Client: What is the target, and what are we starting from?

Consultant: The target is a DUF3240 domain-containing protein from Flavobacteriales, and the sequence may be one domain of it. The binder is a 63-residue miniprotein. Every structure and outcome here is a computed prediction; no assay has measured any of it.

Target sequence: MKLLLITAIKEFESEVKSILVKSGSKSFTYNEVKGFKNYERSTSSSNWFASAYSEIDSLLFTVFVPEENTPLIIKKIEEFNAGQETLSKVHIALIALEQQF
Starting binder sequence: MRVFDYWVYVQFPDGQEIRLPARAYDFSDDPDDEEEAKARLKAALSLVLEKLGIPAKVRVERR

Here is the predicted structure of the unmutated complex.
């Protein structure tokens, strides 16, 4: 059993839901969160901060899945991200739920 | 895509701590974004524990 933590901008809600459903996920939850990203690199030669920061309405999906389902979910997220030309990518982390003794 | 392997430590108020292996799949274009992936994992798990009413602290370290 694995815990999947999937983060995405809110605009990708339907696509992430579709990936999860088509990958055999029977249930999952998600919550609205604020994503924070610096979209500019420092380019000023002065001692000013030239960076811009933005808060982006995002979602955190919480999914409990059998380990055997995780490769397909990861592959579909990778394929979705590859089709996007934006900087906004869907990210995923897997956590094993087995305790170490 | 970049893959980071972490240890996730969850510390409970009674001093018990569990260690779970984790793997983050980061699709950002910035090769220096390991700290962002780590911070995202910590923040995400902390929020899940908060929503579940579990008063625990999360620490994430590279493995």

Client: Where does the starting design sit?

Consultant: Its second strand pairs with the target strand running from His91 to Ala96. Binder Pro21, Arg23 and Tyr25 make backbone hydrogen bonds there, while Leu20, Ala22 and Tyr25 pack side chains against it. Binder Phe27, in the loop that follows, reaches the target helix residues Ile77, Glu78 and Asn81. The binder's first helix lies over target residues such as Leu5, Leu60 and Thr62. This design is the first template.

Client: The first design has two substitutions: valine in place of Ala22 and isoleucine in place of Ala44. What do those alanines do?

Consultant: Ala22, on the strand, packs on target Ile95; Ala44, on the helix, packs on Leu5 and Leu60. Together the substitutions are predicted to weaken binding greatly, so the template stays. The model finds no dependable placement for either new side chain. Both are bulkier than alanine, so crowding is a plausible cause, though the pair can't say at which position.

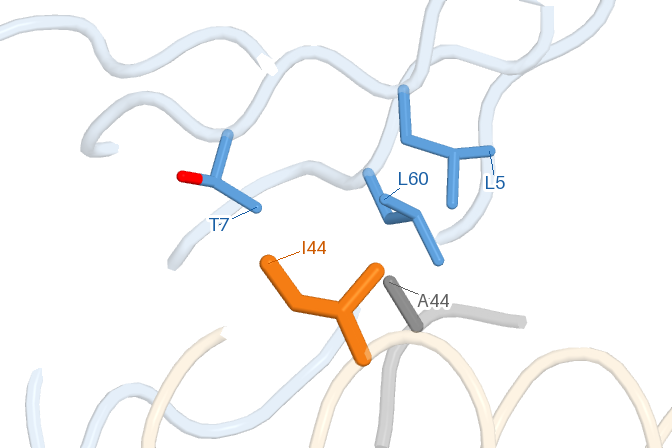
Isoleucine in place of the binder's Ala44, near target Leu5, Thr7 and Leu60; the old side chain is gray, the new one orange and the target blue. Only one of the repeated predictions is pictured each time, with dashes for its possible hydrogen bonds; only those that persist from model to model count as bonds in the text.

Client: Next, leucine in place of Pro21 and tryptophan in place of Arg23?

Consultant: Both residues pair through their backbones, Pro21 with target Ala96 and Arg23 with Leu94, and Pro21 also packs on Ala96. The modelled interaction gets much weaker, and the template is unchanged. Neither new residue has a reliable position, so there are no contacts to explain the loss or divide the blame.

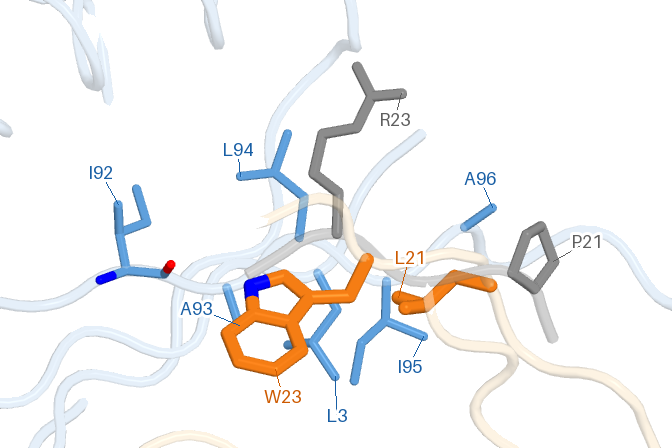
Leucine in place of Pro21 and tryptophan in place of Arg23, laid onto the earlier design's pose beside the target strand from Ile92 to Ala96, with Leu3.

Client: And leucine in place of Pro21 with threonine in place of Arg40?

Consultant: Arg40, on the helix, packs on target Thr7 and His91 and hydrogen-bonds to His91. This design is predicted to bind less well than the template, which we keep. Leu21 holds the backbone bond to Ala96 but loses the packing, and Thr40 only grazes Thr7. Threonine is shorter and uncharged, which probably costs reach, but the two changes aren't separated.

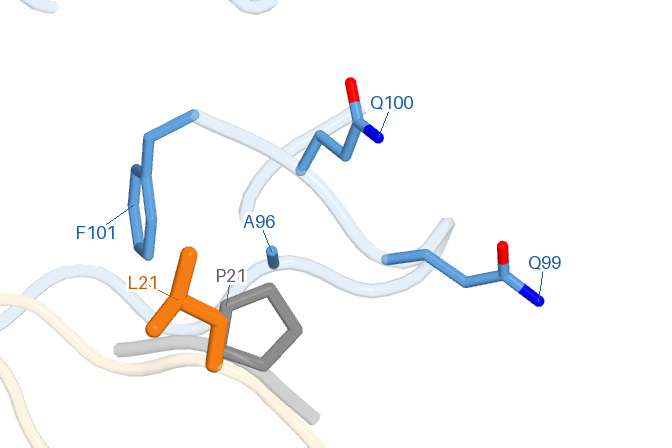
Leucine in place of the binder's Pro21, near target Ala96, Gln99, Gln100 and Phe101.

Client: What about glutamate in place of Arg23 and tryptophan in place of Phe27?

Consultant: Arg23 offers its backbone bond to target Leu94. Phe27 packs on Ile77, Glu78, Asn81, Lys89 and His91, with a backbone hydrogen bond to His91. The pair is predicted to strengthen binding and becomes the new template. Glu23 keeps the backbone bond. Trp27 now packs on Ile74, Ile77, Glu78, Asn81 and Ile92, but gives up Lys89 and both contacts with His91. Its larger aromatic surface may help, though glutamate could share the credit.

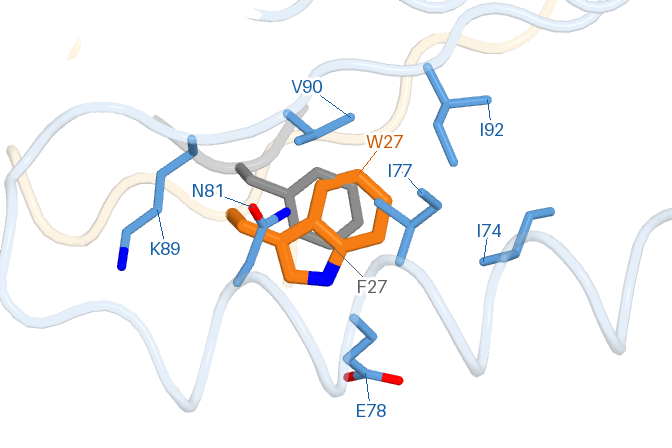
Tryptophan in place of the binder's Phe27, among target Ile74, Ile77, Glu78, Asn81, Lys89, Val90 and Ile92.

Client: Now isoleucine in place of Leu20 and glutamate in place of Ala22?

Consultant: Both old residues pack on target Ile95. The substitutions are predicted to weaken binding severely, and the template stands. Neither new side chain settles into a trustworthy position. A charged glutamate beside greasy Ile95 is a likely problem, but the isoleucine came with it and may contribute.

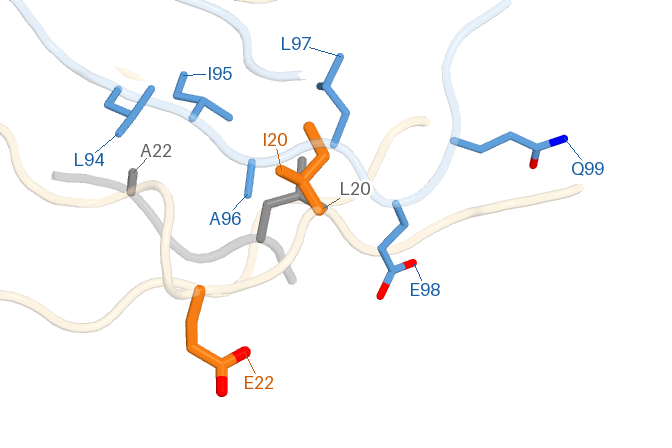
Isoleucine in place of Leu20 and glutamate in place of Ala22 on the binder, near the target stretch from Leu94 to Gln99.

Client: Then phenylalanine at both Ala22 and Glu23?

Consultant: In the template, Ala22 packs on target Ile95 and Glu23 pairs by backbone with Leu94. With two phenylalanines the modelled interaction becomes far weaker, so nothing is carried forward. The model loses a dependable pose. Two large rings side by side may be too much bulk for this strand, but which one matters more is unknown.

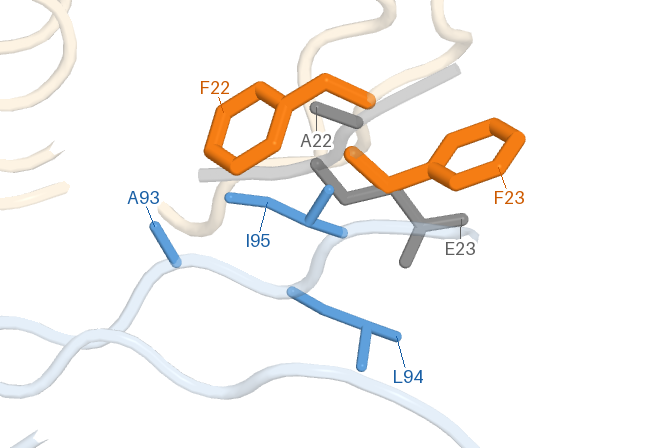
Phenylalanine in place of the binder's Ala22 and Glu23, near target Ala93, Leu94 and Ile95.

Client: What if phenylalanine takes the place of Tyr25, and isoleucine that of Leu41?

Consultant: Tyr25 packs on target Ile74, Ile92 and Leu94 and bonds to Ile92 through its backbone; Leu41, on the helix, packs on Ile95. Binding is predicted to be much weaker, leaving the template in place. These look like mild swaps, and the old contacts don't explain so large a loss. No reliable new ones exist to help.

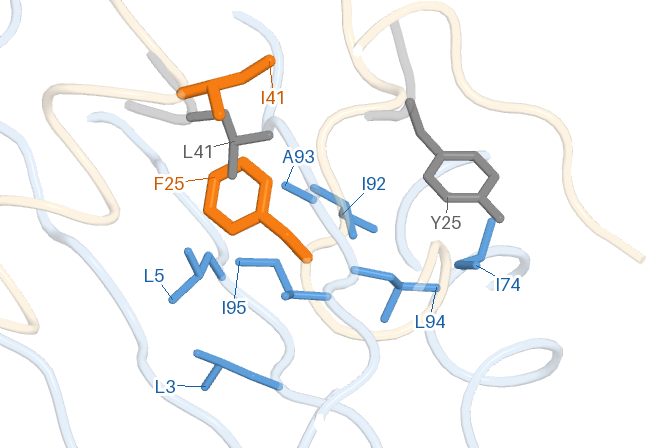
Phenylalanine in place of Tyr25 and isoleucine in place of Leu41, laid onto the earlier design's pose, near target Leu3, Leu5, Ile74 and the strand from Ile92 to Ile95.

Client: Next come asparagine in place of Glu36 and alanine in place of Val48.

Consultant: Both sit on the helix. Glu36 lies at the margin, lightly touching target Lys37, and Val48 packs on Thr62. The modelled interaction gets stronger, and this design becomes the template. Asn36 has no lasting target contact, while Ala48 lightly touches Leu5, Leu60 and Thr62. Elsewhere, Trp27 regains its packing and backbone bond with His91, Leu45 reaches Leu5, and Arg40 loses its hydrogen bond to His91. Smaller alanine may let the helix settle better, but the pair leaves that open.

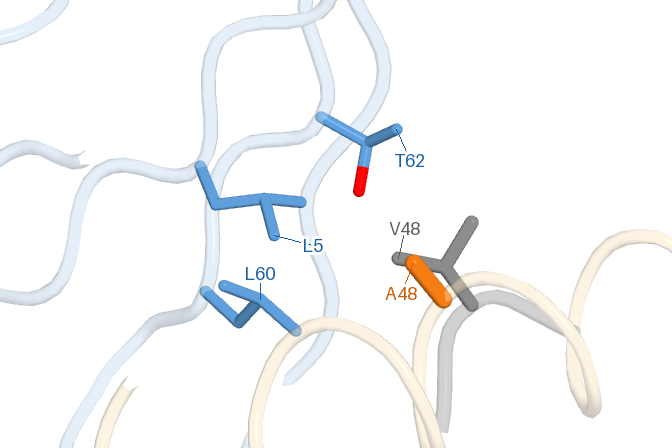
Alanine in place of the binder's Val48, near target Leu5, Leu60 and Thr62.

Client: How does asparagine in place of Ala44 do on its own?

Consultant: Ala44 packs on target Leu5 and Leu60. The prediction is essentially level with the template, which is retained. Asn44 keeps both contacts and adds a hydrogen bond to Thr7. Meanwhile Trp27 loses its packing and backbone bond at His91, and Arg40 no longer packs on Thr7. The gain and losses may roughly cancel.

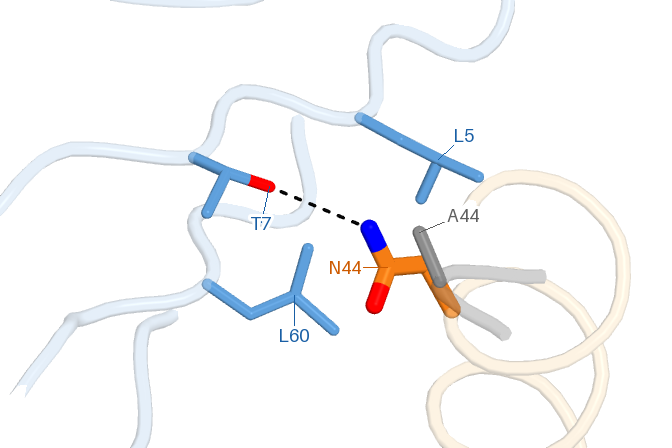
Asparagine in place of the binder's Ala44, near target Leu5, Thr7 and Leu60.

Client: And proline in place of Tyr25 with glycine in place of Ser28?

Consultant: Tyr25 still covers target Ile74, Ile92 and Leu94 and pairs with Ile92, while Ser28, in the loop, only brushes His91. The design is predicted to bind far more weakly, so the template holds. Neither replacement is placed with any certainty. Proline is generally a poor fit inside a paired strand, a likely reason, though glycine changed too.

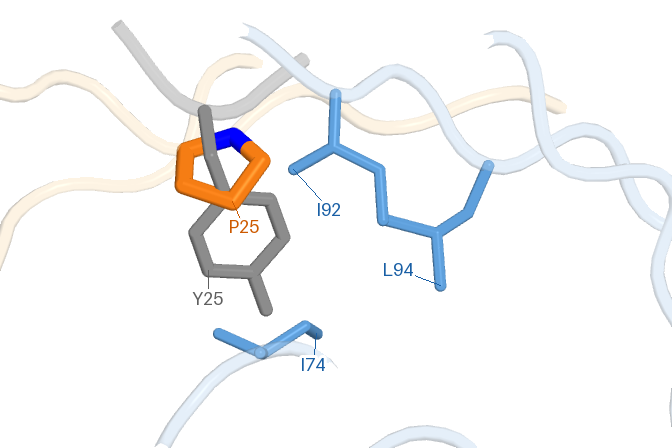
Proline in place of the binder's Tyr25, near target Ile74, Ile92 and Leu94.

Client: What about proline in place of Leu20 and histidine in place of Pro31?

Consultant: Leu20 packs on target Ile95; Pro31, in a loop, has no steady target contact. A large predicted loss of binding follows, and the template is kept. The new residues have no dependable positions. Losing leucine's greasy side chain at Ile95 is the likelier cause, but the histidine isn't ruled out.

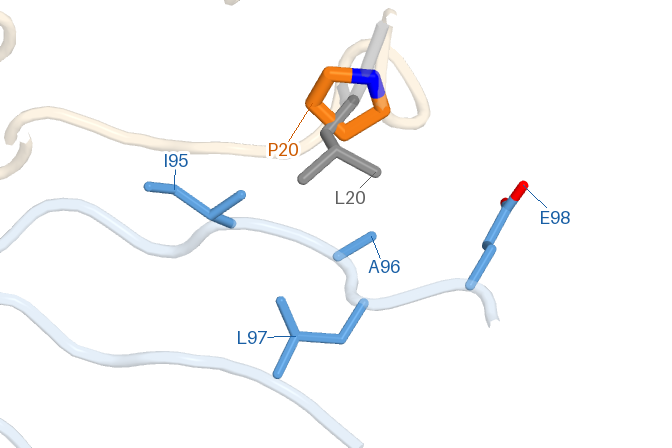
Proline in place of the binder's Leu20, laid onto the earlier design's pose, near target Ile95, Ala96, Leu97 and Glu98.

Client: Asparagine in place of Ala44 again, now with arginine in place of Gln11?

Consultant: Gln11, on the first strand, has no steady target contact, and Ala44 packs on Leu5 and Leu60. Predicted binding is about the same as the template's, so no change is adopted. Arg11 also finds no steady partner. Asn44 again keeps its packing and bonds to Thr7, while Arg40 loses Thr7. Arginine out there seems to add little.

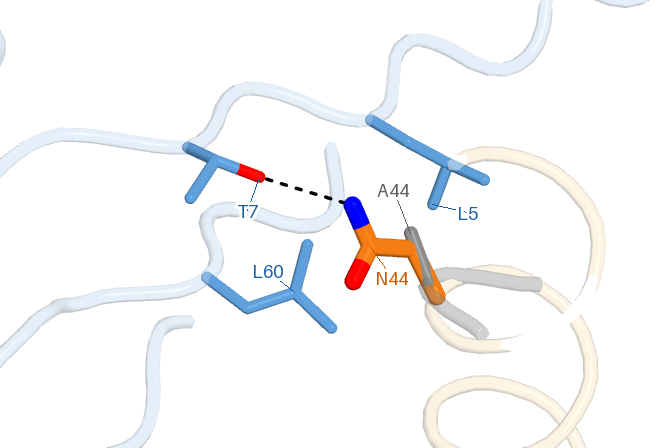
Asparagine in place of the binder's Ala44, in the design that also changes Gln11, near target Leu5, Thr7 and Leu60.

Client: And proline in place of Tyr25 with nothing else changed?

Consultant: The tyrosine's packing on target Ile74, Ile92 and Leu94 and its backbone bond to Ile92 are all at stake. The modelled interaction is much weaker, and the template remains. Again there is no reliable pose. Proline alone is therefore enough for a large predicted loss, probably because it removes the aromatic side chain and suits a paired strand badly.

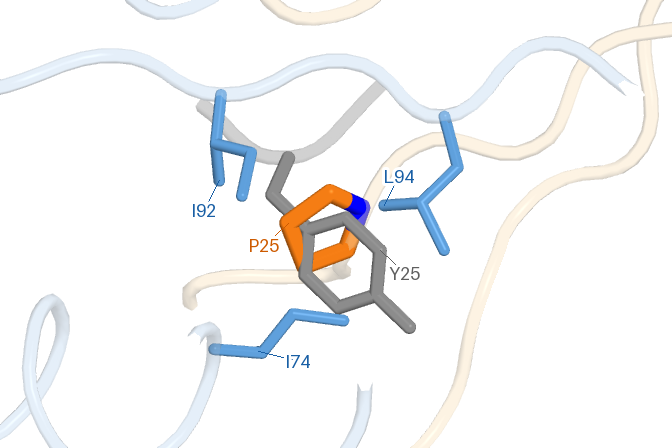
Proline as the only substitution, in place of the binder's Tyr25, near target Ile74, Ile92 and Leu94.

Client: Methionine in place of Trp27?

Consultant: Trp27 packs on target Ile77, Glu78, Asn81, Lys89, His91 and Ile92, with its backbone bonded to His91. This single substitution is predicted to weaken binding greatly, and the template survives. Met27 packs only on Ile92. Binder Met1 moves onto Ile74 and Glu78, and Arg40 bonds to His91, but these don't make up the difference. Methionine's narrow, non-aromatic chain probably covers too little.

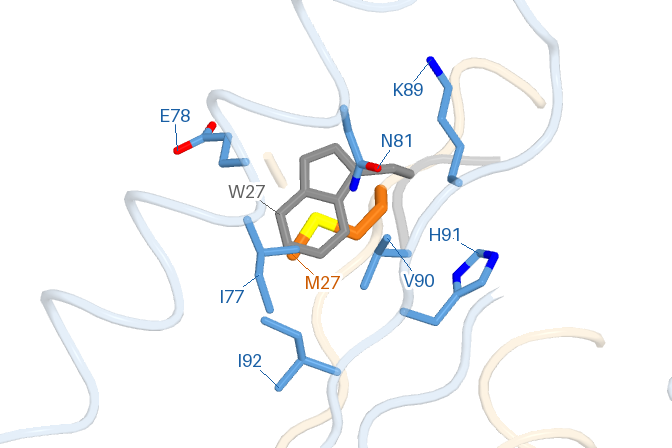
Methionine in place of the binder's Trp27, near target Ile77, Glu78, Asn81 and the stretch from Lys89 to Ile92.

Client: Isoleucine in place of Leu47?

Consultant: Leu47, on the helix, packs on target Leu60. The change is predicted to strengthen binding, and the design becomes the template. Ile47 keeps Leu60 and adds Val33. Extra greasy contact is a reasonable explanation, and as the only substitution it earns the credit.

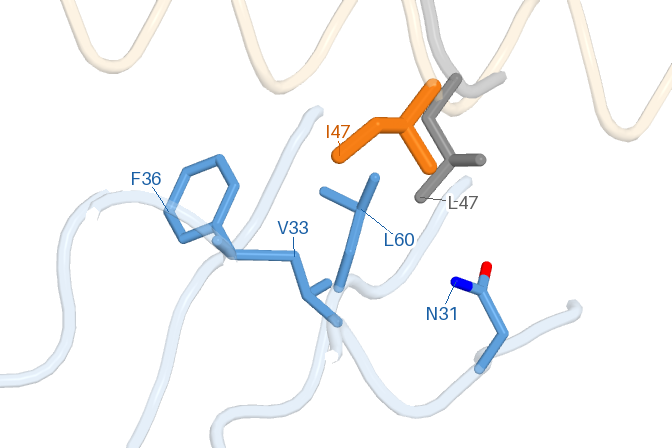
Isoleucine in place of the binder's Leu47, near target Asn31, Val33, Phe36 and Leu60.

Client: Arginine in place of Tyr25 and alanine in place of Ser28?

Consultant: Tyr25 has the same target contacts as before, and Ser28 barely meets His91. Predicted binding drops sharply, so the template is not replaced. Arg25 packs on Ile74, forms a salt bridge with Glu78 and keeps the backbone bond to Ile92, but no longer covers Ile92 or Leu94. Trp27 also loses His91 and Ile92. A charged chain probably serves this greasy patch poorly, even with a salt bridge; alanine's part is unclear.

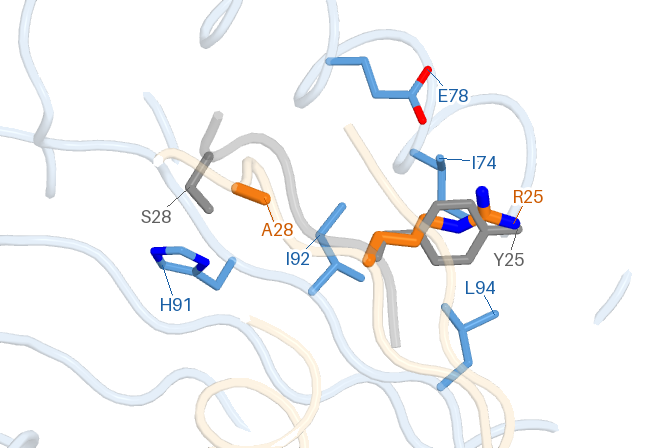
Arginine in place of Tyr25 and alanine in place of Ser28 on the binder, near target Ile74, Glu78, His91, Ile92 and Leu94.

Client: Which design is best overall?

Consultant: The one with isoleucine at 47, which also carries Glu23, Trp27, Asn36 and Ala48. It is predicted to bind far better than the starting design.

Final binder sequence: MRVFDYWVYVQFPDGQEIRLPAEAYDWSDDPDDEENAKARLKAALSIALEKLGIPAKVRVERR

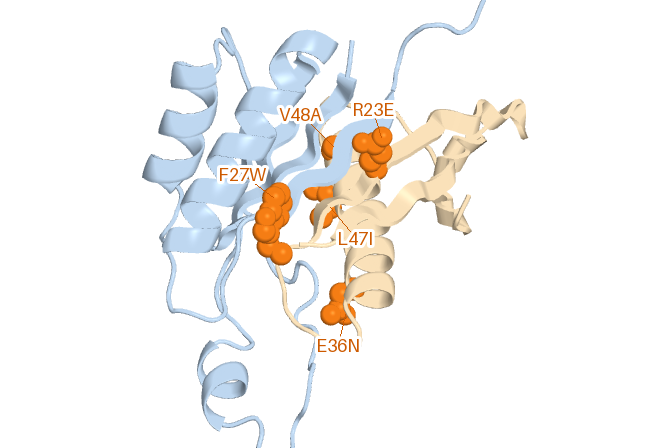
The whole final complex, with the target pale blue, the binder pale orange and the side chains that differ from the start as orange spheres.

Client: So what does this target want from a binder?

Consultant: The predictions favor a strand paired with target Leu94, Ile92 and Ala96, and a helix with small and greasy side chains over Leu5, Leu60 and Ile95.

Position 25 wants tyrosine: proline alone is predicted to be very costly, and phenylalanine and arginine fare badly in pairs. Position 27 wants a broad aromatic. Tryptophan clearly beats methionine, while its edge over phenylalanine comes from a paired change.

On the helix, isoleucine at 47 is favored over leucine. Position 44 accepts alanine or asparagine, but isoleucine there appears only in a failing pair. Alanine at 48 and asparagine at 36 help as a pair, with their shares unknown.

Keep Leu20, Pro21, small Ala22, Arg40 and Leu41 as the cautious choice, since every design changing them is predicted to be worse, though always with a second substitution. Position 23 accepts glutamate, while large aromatics there appear only in losing pairs. Above all, avoid proline in the middle of the pairing strand, and don't expect one new polar contact to repay lost greasy packing.